The target is the flagellar protein FliJ from Desulfuromonadaceae, or possibly one domain of it: MAKFKLQTVLDYRERLESLAQQAHADALDRENRLLGELTAKRRELDSLREEFEDLQRKGLDAFEFSLYSNHIGHAMGQVADLVERWEAARDEVERRRQALCVASQERQLLEKLKEKHRNEAYAEELHKEAVQLDEVAVRQFRK

The starting binder is a nanobody, numbered sequentially along its chain: QVQLQESGGGLVQPGGSLRLSCAASGTFRRFGLLGWYRQAPGKERELVASIVGDGFTIYAESVEGRFTISRDNVKNTLYLQMNSLKPEDTAMYYCRDSRSQSWGQGTQVTVSS

Modelled complex:
């Protein structure tokens, strides 16, 4: 059985695909972590706004009005920052997905060449067996 | 009705440290606004530090870098770690739960040589 002469290149392409798979998974993890942080900060902001509104109806002194405003302003800034970072992470996931797709296609091309090589080698072995059987039959009829 | 009880005050030399605690009879809201305030004799009560949830904190400029506010939701306790204490930090310290509009009774901190 003849060895596939491009096996070393195929092994390399498999390693590149594996690395691209890991990079895509890492990007997904980062996007999910950022989404979790964003969700949590939005809940904090909503809670603060609800308390602020409730207390304003009950009567809230000027100092605590300012204190709530400061905390809410900061939370709003944190939400805005997390949205930008989450959107960037989402874009990175798409870039890594596309890179994985390319790496997979390159590996699959070599897999198809290996399959073609295997099929050609199998057909050649069948031909050699057929010739050998004919030779044996000819020898058995001469005596 | 939330009732608040401060503890941890005392007499300490300049540069020393104290940790104040505030225990509540009820549960602090997870995202509630809590704070520490102080009042020196003859002065108005002023904010020392405030915290929402486990997140953003606000400190008075005079204590930033030296004091740390924190909360333990399991123990339902608010803390103030005070390091590098100065004579001007001498005051009665009060815990505040803004939602319930509750104050504690206060704990005295005295910094003197």
């Amino acid at each position: 059985m003849a060895k596939f002469k491009l096996q070393t290149v195929l092994d390399y392409r498999e390693r590149l695909e594996s690395l691209a798979q890991q990079a895509h998974a890492d990007a997904l993890d980062r996007e999910n972590r950022l989404l979790g942080e964003l969700t949590a900060k939005r809940r904090e902001l909503d809670s603060l706004r609800e308390e602020f509104e409730d207390l304003q109806r009950k009567g809230l002194d000027a100092f605590e009005f300012s204190l709530y405003s400061n905390h809410i302003g900061h939370a709003m800034g944190q939400v805005a920052d997390l949205v930008e970072r989450w959107e960037a992470a989402r874009d990175e996931v798409e870039r890594r997905r596309q890179a994985l797709c390319v790496a997979s296609q390159e590996r699959q091309l070599l897999e198809k060449l290996k399959e073609k090589h295997r099929n050609e080698a199998y057909a050649e072995e069948l031909h050699k067996e057929a010739v050998q059987l004919d030779e044996v039959a000819v020898r058995q009829f001469r005596k | 009705q939330v009732q608040l009880q401060e503890s941890g005050g005392g007499l300490v030399q300049p540069g020393g440290s104290l940790r104040l605690s505030c225990a509540a009879s009820g549960t602090f809201r997870r995202f509630g606004l809590l704070g520490w305030y102080r009042q020196a004799p003859g002065k108005e009560r002023e904010l020392v530090a405030s915290i929402v949830g486990d997140g953003f904190t606000i400190y008075a400029e005079s204590v930033e870098g030296r004091f740390t506010i924190s909360r333990d939701n399991v123990k339902n306790t608010l803390y103030l770690q005070m390091n590098s204490l100065k004579p001007e930090d001498t005051a009665m310290y009060y815990c505040r739960d803004s939602r319930s509009q509750s104050w504690g009774q206060g704990t005295q901190v005295t910094v003197s040589s």

The site is largely helical. The target's Phe63, Leu67, Tyr68 and His71 offer a greasy, aromatic surface, flanked by the acidic Glu44, Glu51 and Glu64. The nanobody meets it with all three CDR loops and the framework's Tyr37 and Leu47. All structures and binding outcomes here are computer predictions, not measurements. Each design modifies the parent sequence, meaning the best so far.

The first design puts tyrosine in place of Phe31, a CDR1 residue lying against the target's Arg43, Glu44 and Ser47. Predicted affinity falls sharply. The complex cannot be modelled reliably, and the contacts do not explain why one added hydroxyl costs so much.

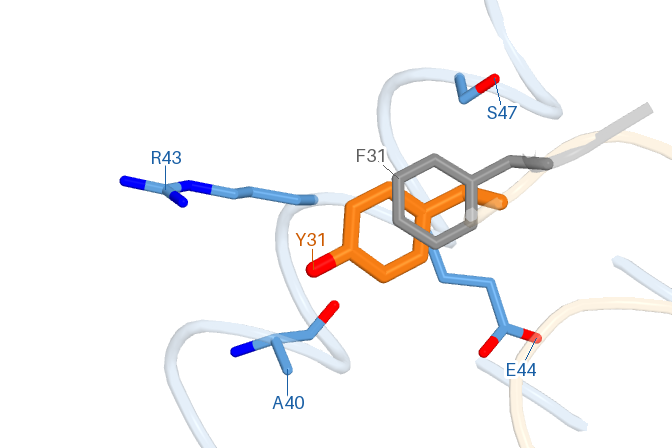
Tyrosine in place of Phe31 near the target's Arg43, Glu44 and Ser47, with the old side chain gray, the new one orange and target residues blue. Throughout, dashed lines are the polar contacts of just the one model drawn; the text goes by what most predictions agree on, which may be fewer bonds.

Next comes phenylalanine in place of Arg99, which rests in CDR3 against the target's Glu51. This variant is predicted to bind better and becomes the parent sequence. The ring touches both Glu51 and Asp54. The arginine made no salt bridge, so a broad packing surface may be worth more here than charge.

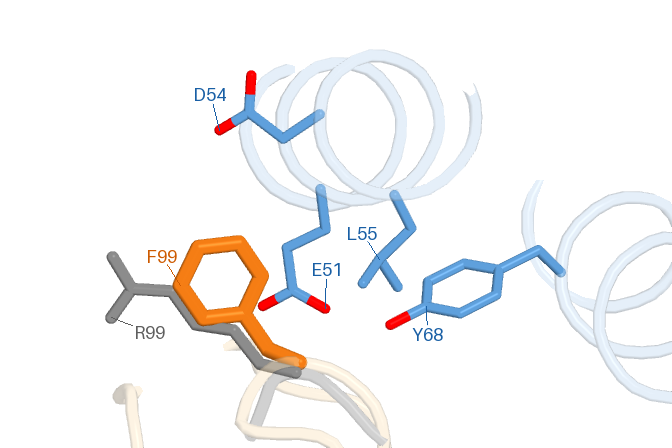
Phenylalanine in place of Arg99, with the target's Glu51, Asp54, Leu55 and Tyr68.

Histidine in place of Arg29 alters a CDR1 residue that forms a salt bridge with the target's Glu51. Computed affinity declines steeply, and no dependable binding mode emerges. Shorter and mostly neutral, histidine probably cannot sustain the ion pair.

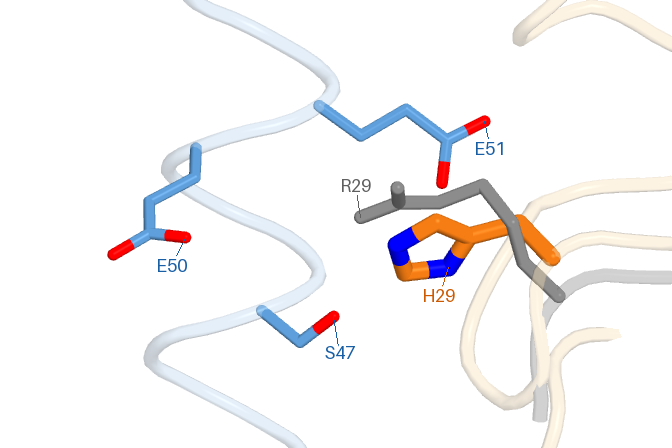
Histidine in place of Arg29, with the target's Ser47, Glu50 and Glu51.

One design combines histidine in place of Phe56, asparagine in place of Ile58 and arginine in place of Phe99. The first two, in CDR2, lie on the target's His71, with Phe56 also reaching His74; Phe99 covers Glu51 and Asp54. The prediction is a loss of affinity. His56 adds a hydrogen bond to His74, but Asn58 only grazes the target and Arg99 gives up Asp54. Lost packing may outweigh the new bond.

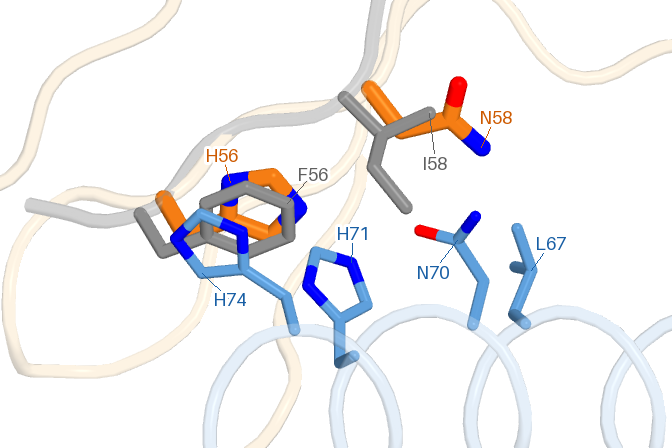
Histidine in place of Phe56 and asparagine in place of Ile58, with the target's Leu67, His71 and His74.

Histidine in place of Ile58, alone, changes a contact with the target's His71. The variant is expected to bind about equally, and the parent sequence stays. His58 shifts to Leu67 while the binder's Phe56 picks up Glu44, apparently an even trade.

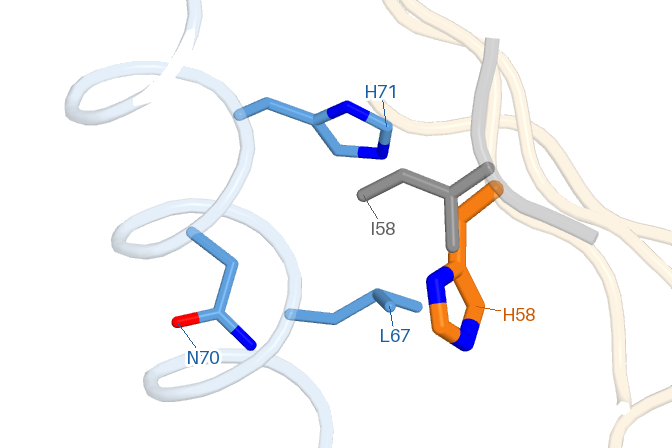
Histidine in place of Ile58, with the target's Leu67, Asn70 and His71.

Tryptophan in place of Leu33 enlarges a CDR1 side chain nestled among the target's Leu67, Tyr68 and His71. Modelled affinity drops heavily, with no credible complex. The space may be too snug for an indole.

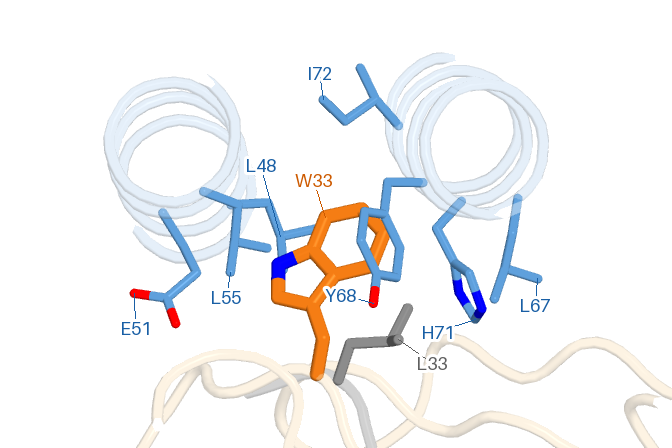
Tryptophan in place of Leu33, with the target's Leu67, Tyr68 and His71.

Another design has tyrosine in place of Arg29, leucine in place of Phe56 and methionine in place of Phe99, altering contacts with the target's Glu51, Asp54, His71 and His74. A large loss is predicted, and the binder's placement is uncertain. Removing the salt bridge is a plausible cause, though not an isolated one.

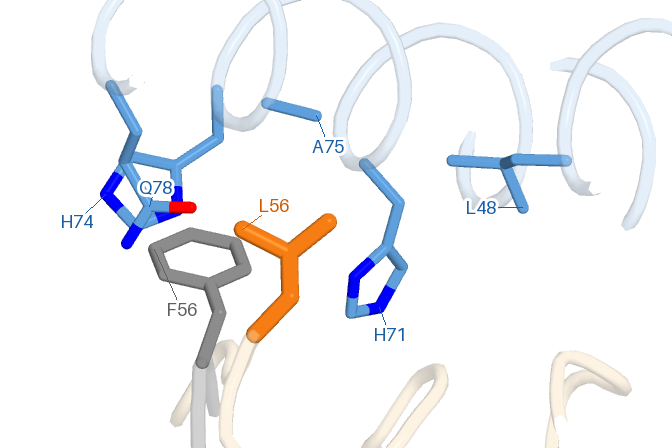
Leucine in place of Phe56, with the target's His71, His74 and Gln78.

Glutamine in place of Ser50 comes with methionine in place of Phe56 and isoleucine in place of Phe99. Ser50, in CDR2, touches the target's Leu67 and hydrogen-bonds to His71; the rings cover His71 and His74, and Glu51 and Asp54, respectively. The variant is predicted to bind far worse and finds no settled position. Crowding at 50 or the loss of either ring could be responsible.

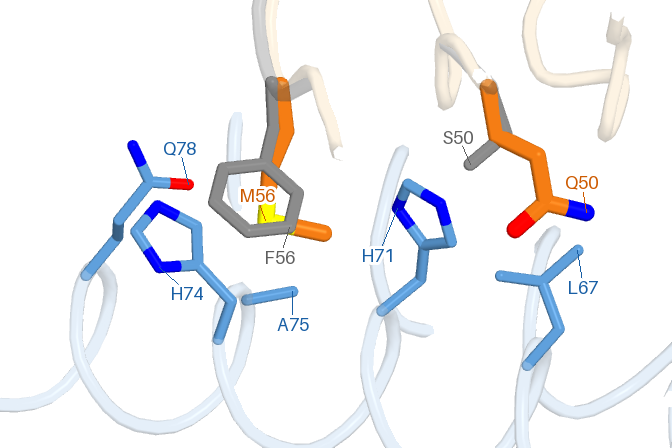
Methionine in place of Phe56 and glutamine in place of Ser50, laid onto the earlier design's pose by the target's Leu67, His71 and His74.

The next design puts lysine in place of Leu33, against the target's Leu67, Tyr68 and His71. Computed affinity declines severely, leaving no trustworthy complex. Burying a charge on this largely nonpolar patch is probably costly.

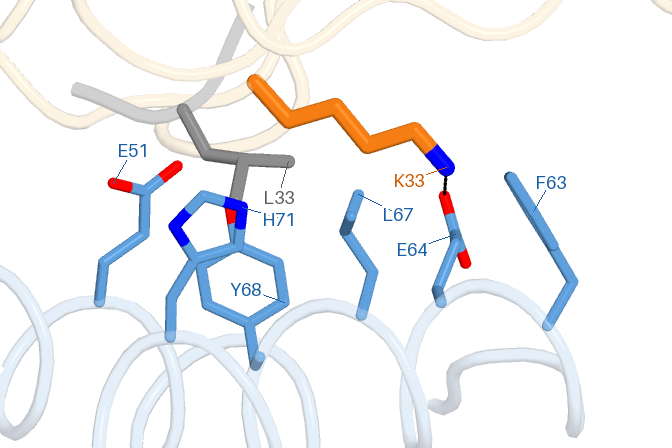
Lysine in place of Leu33, with the target's Glu64, Leu67, Tyr68 and His71.

Leucine in place of Arg29 and aspartate in place of Phe99 change residues facing the target's Glu51, while arginine in place of Val52 changes a CDR2 contact with Glu44, Leu48 and His71. Predicted affinity suffers a large loss, without a reliable binding mode. The swaps remove a salt bridge, set acid near acid and may overfill valine's space; any could matter.

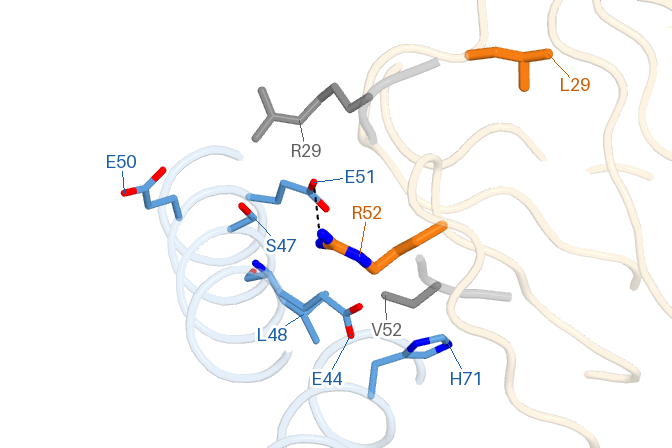
Arginine in place of Val52 and leucine in place of Arg29, with the target's Glu44, Leu48, Glu51 and His71.

Lysine in place of Gly32 joins leucine in place of Ser50 and threonine in place of Phe56. The CDR1 glycine just brushes the target's Glu51, Ser50 meets Leu67 and His71, and Phe56 meets His71 and His74. The variant is expected to bind much worse, and its position is unresolved. Enlarging two small residues may obstruct close approach.

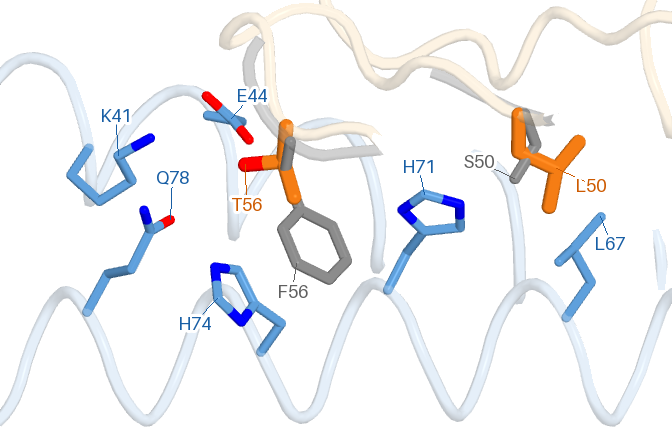
Threonine in place of Phe56 and leucine in place of Ser50, laid onto the earlier design's pose by the target's Leu67, His71 and His74.

Tyrosine in place of Phe31 returns, with asparagine in place of Phe56 and leucine in place of Ile58. The old residues touch the target's Arg43, Glu44 and Ser47 from CDR1, and His71 and His74 from CDR2. Modelled affinity improves, and all three swaps enter the parent sequence. Tyr31 keeps the ring's contacts, Asn56 hydrogen-bonds to Glu44 and touches His74, and Leu58 meets Asn70 and His71, although the binder's Leu47 loses Leu67. No swap can take sole credit, but tyrosine's effect evidently depends on context.

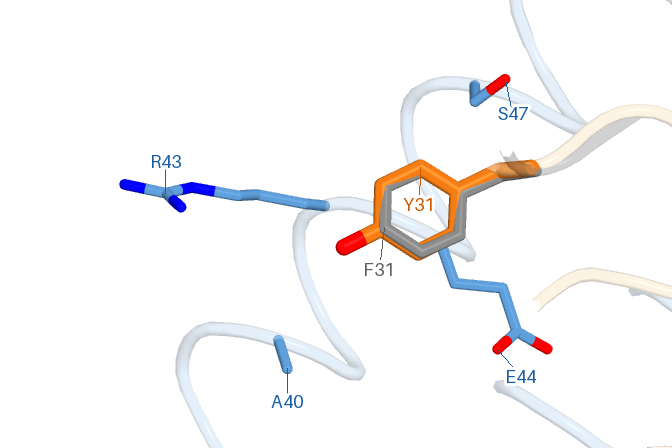
Tyrosine in place of Phe31, with the target's Ala40, Arg43, Glu44 and Ser47.

A further design has asparagine in place of Val52, tyrosine in place of Leu58 and isoleucine in place of Ser98. Val52 lies against the target's Glu44, Leu48 and His71, and Leu58 against Asn70 and His71; Ser98, in CDR3, touches Tyr68 and hydrogen-bonds to Glu64. The prediction is a steep loss, with no convincing complex. Isoleucine cannot make that hydrogen bond, though the other swaps may also contribute.

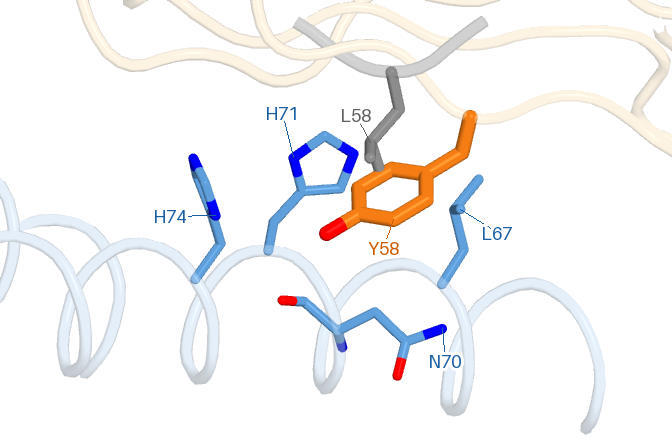
Tyrosine in place of Leu58, with the target's Leu67, Asn70, His71 and His74.

Aspartate in place of Gly55 adds a side chain at a CDR2 position with no lasting target contact. The variant is predicted to bind better and becomes the parent sequence. Asp55 forms a salt bridge with the target's Lys41, and the neighbouring Asn56 gains hydrogen bonds to His71. These gains seem to outweigh repulsion from the target's nearby Glu44.

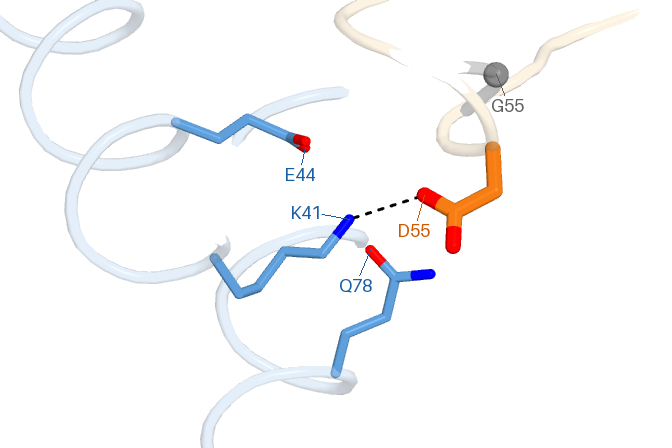
Aspartate in place of Gly55, with the target's Lys41, Glu44 and Gln78.

Tyrosine in place of Leu33, histidine in place of Ile51 and leucine in place of Val52 all affect residues near the target's His71. Ile51, in CDR2, only skims it, whereas Leu33 also meets Leu67 and Tyr68, and Val52 meets Glu44 and Leu48. Computed affinity declines sharply, with no dependable placement. Added bulk may crowd this region.

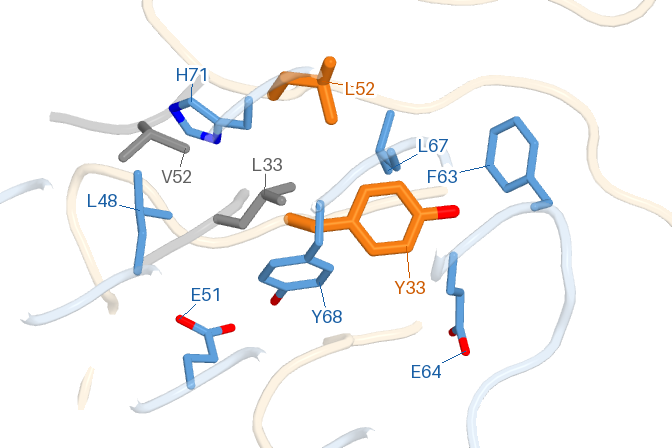
Tyrosine in place of Leu33 and leucine in place of Val52, with the target's Leu48, Leu67, Tyr68 and His71.

Methionine in place of Val52 accompanies histidine in place of Asn56 and lysine in place of Phe99. Val52 packs against the target's Glu44, Leu48 and His71, Asn56 hydrogen-bonds to Glu44 and His71, and Phe99 now spans Glu51, Asp54 and Leu55. A large loss of affinity is predicted. Met52 trades Glu44 for Tyr68, His56 keeps a bond to His71 but not Glu44, and Lys99 touches only Glu51. The binder's Leu47 regains Leu67, but Arg29 loses its salt bridge and Tyr31 leaves Arg43, suggesting a disturbance across the interface.

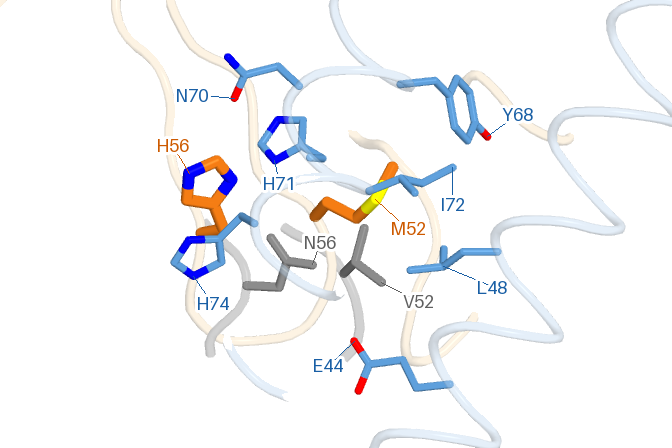
Histidine in place of Asn56 and methionine in place of Val52, with the target's Glu44, Leu48, Tyr68, His71 and His74.

Tryptophan in place of Ser50 alters a residue that touches the target's Leu67 and hydrogen-bonds to His71. The variant is expected to bind far worse and cannot be placed reliably. As with glutamine and leucine here, there may be too little room.

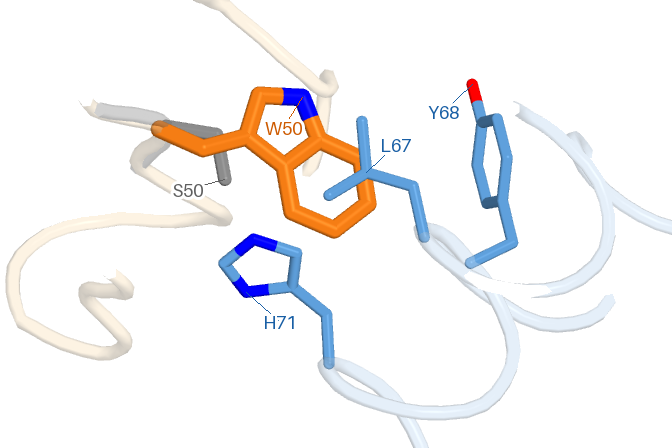
Tryptophan in place of Ser50, laid onto the earlier design's pose by the target's Leu67, Tyr68 and His71.

The best design carries Tyr31, Asp55, Asn56, Leu58 and Phe99, and is predicted to bind far better than the start, with a confidently modelled interface: QVQLQESGGGLVQPGGSLRLSCAASGTFRRYGLLGWYRQAPGKERELVASIVGDDNTLYAESVEGRFTISRDNVKNTLYLQMNSLKPEDTAMYYCRDSFSQSWGQGTQVTVSS

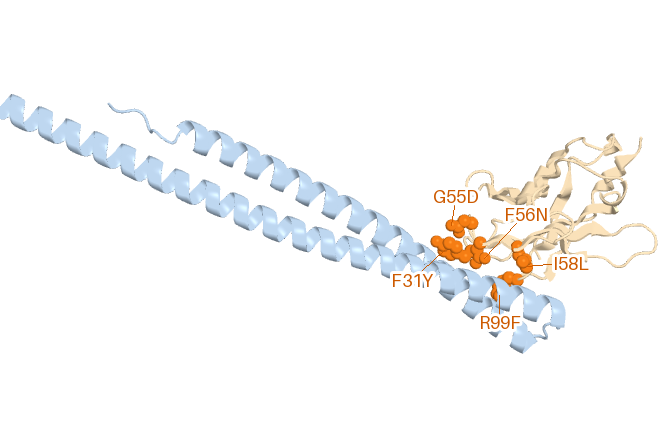
The whole final complex, target pale blue and binder pale orange, with side chains that differ from the start as orange spheres.

Against this target, the predictions favor a close-fitting centre around its His71, supplied by the binder's nonpolar Leu33, small hydrogen-bonding Ser50 and compact Val52, although the last changes only alongside other swaps. The framework's Tyr37 and Leu47 cover the target's Phe63, and the binder's Arg96 and Ser98 pair with Glu64. Around these, the predictions favor arginine at binder position 29 for the target's Glu51, aspartate at 55 for Lys41, and phenylalanine at 99 to lie across Glu51, Asp54 and Leu55. Tyr31, Asn56 and Leu58 are supported only as a set. The swaps to avoid are bulk or charge at 33, bulk at 50, loss of the arginine at 29, and tyrosine at 31 on its own.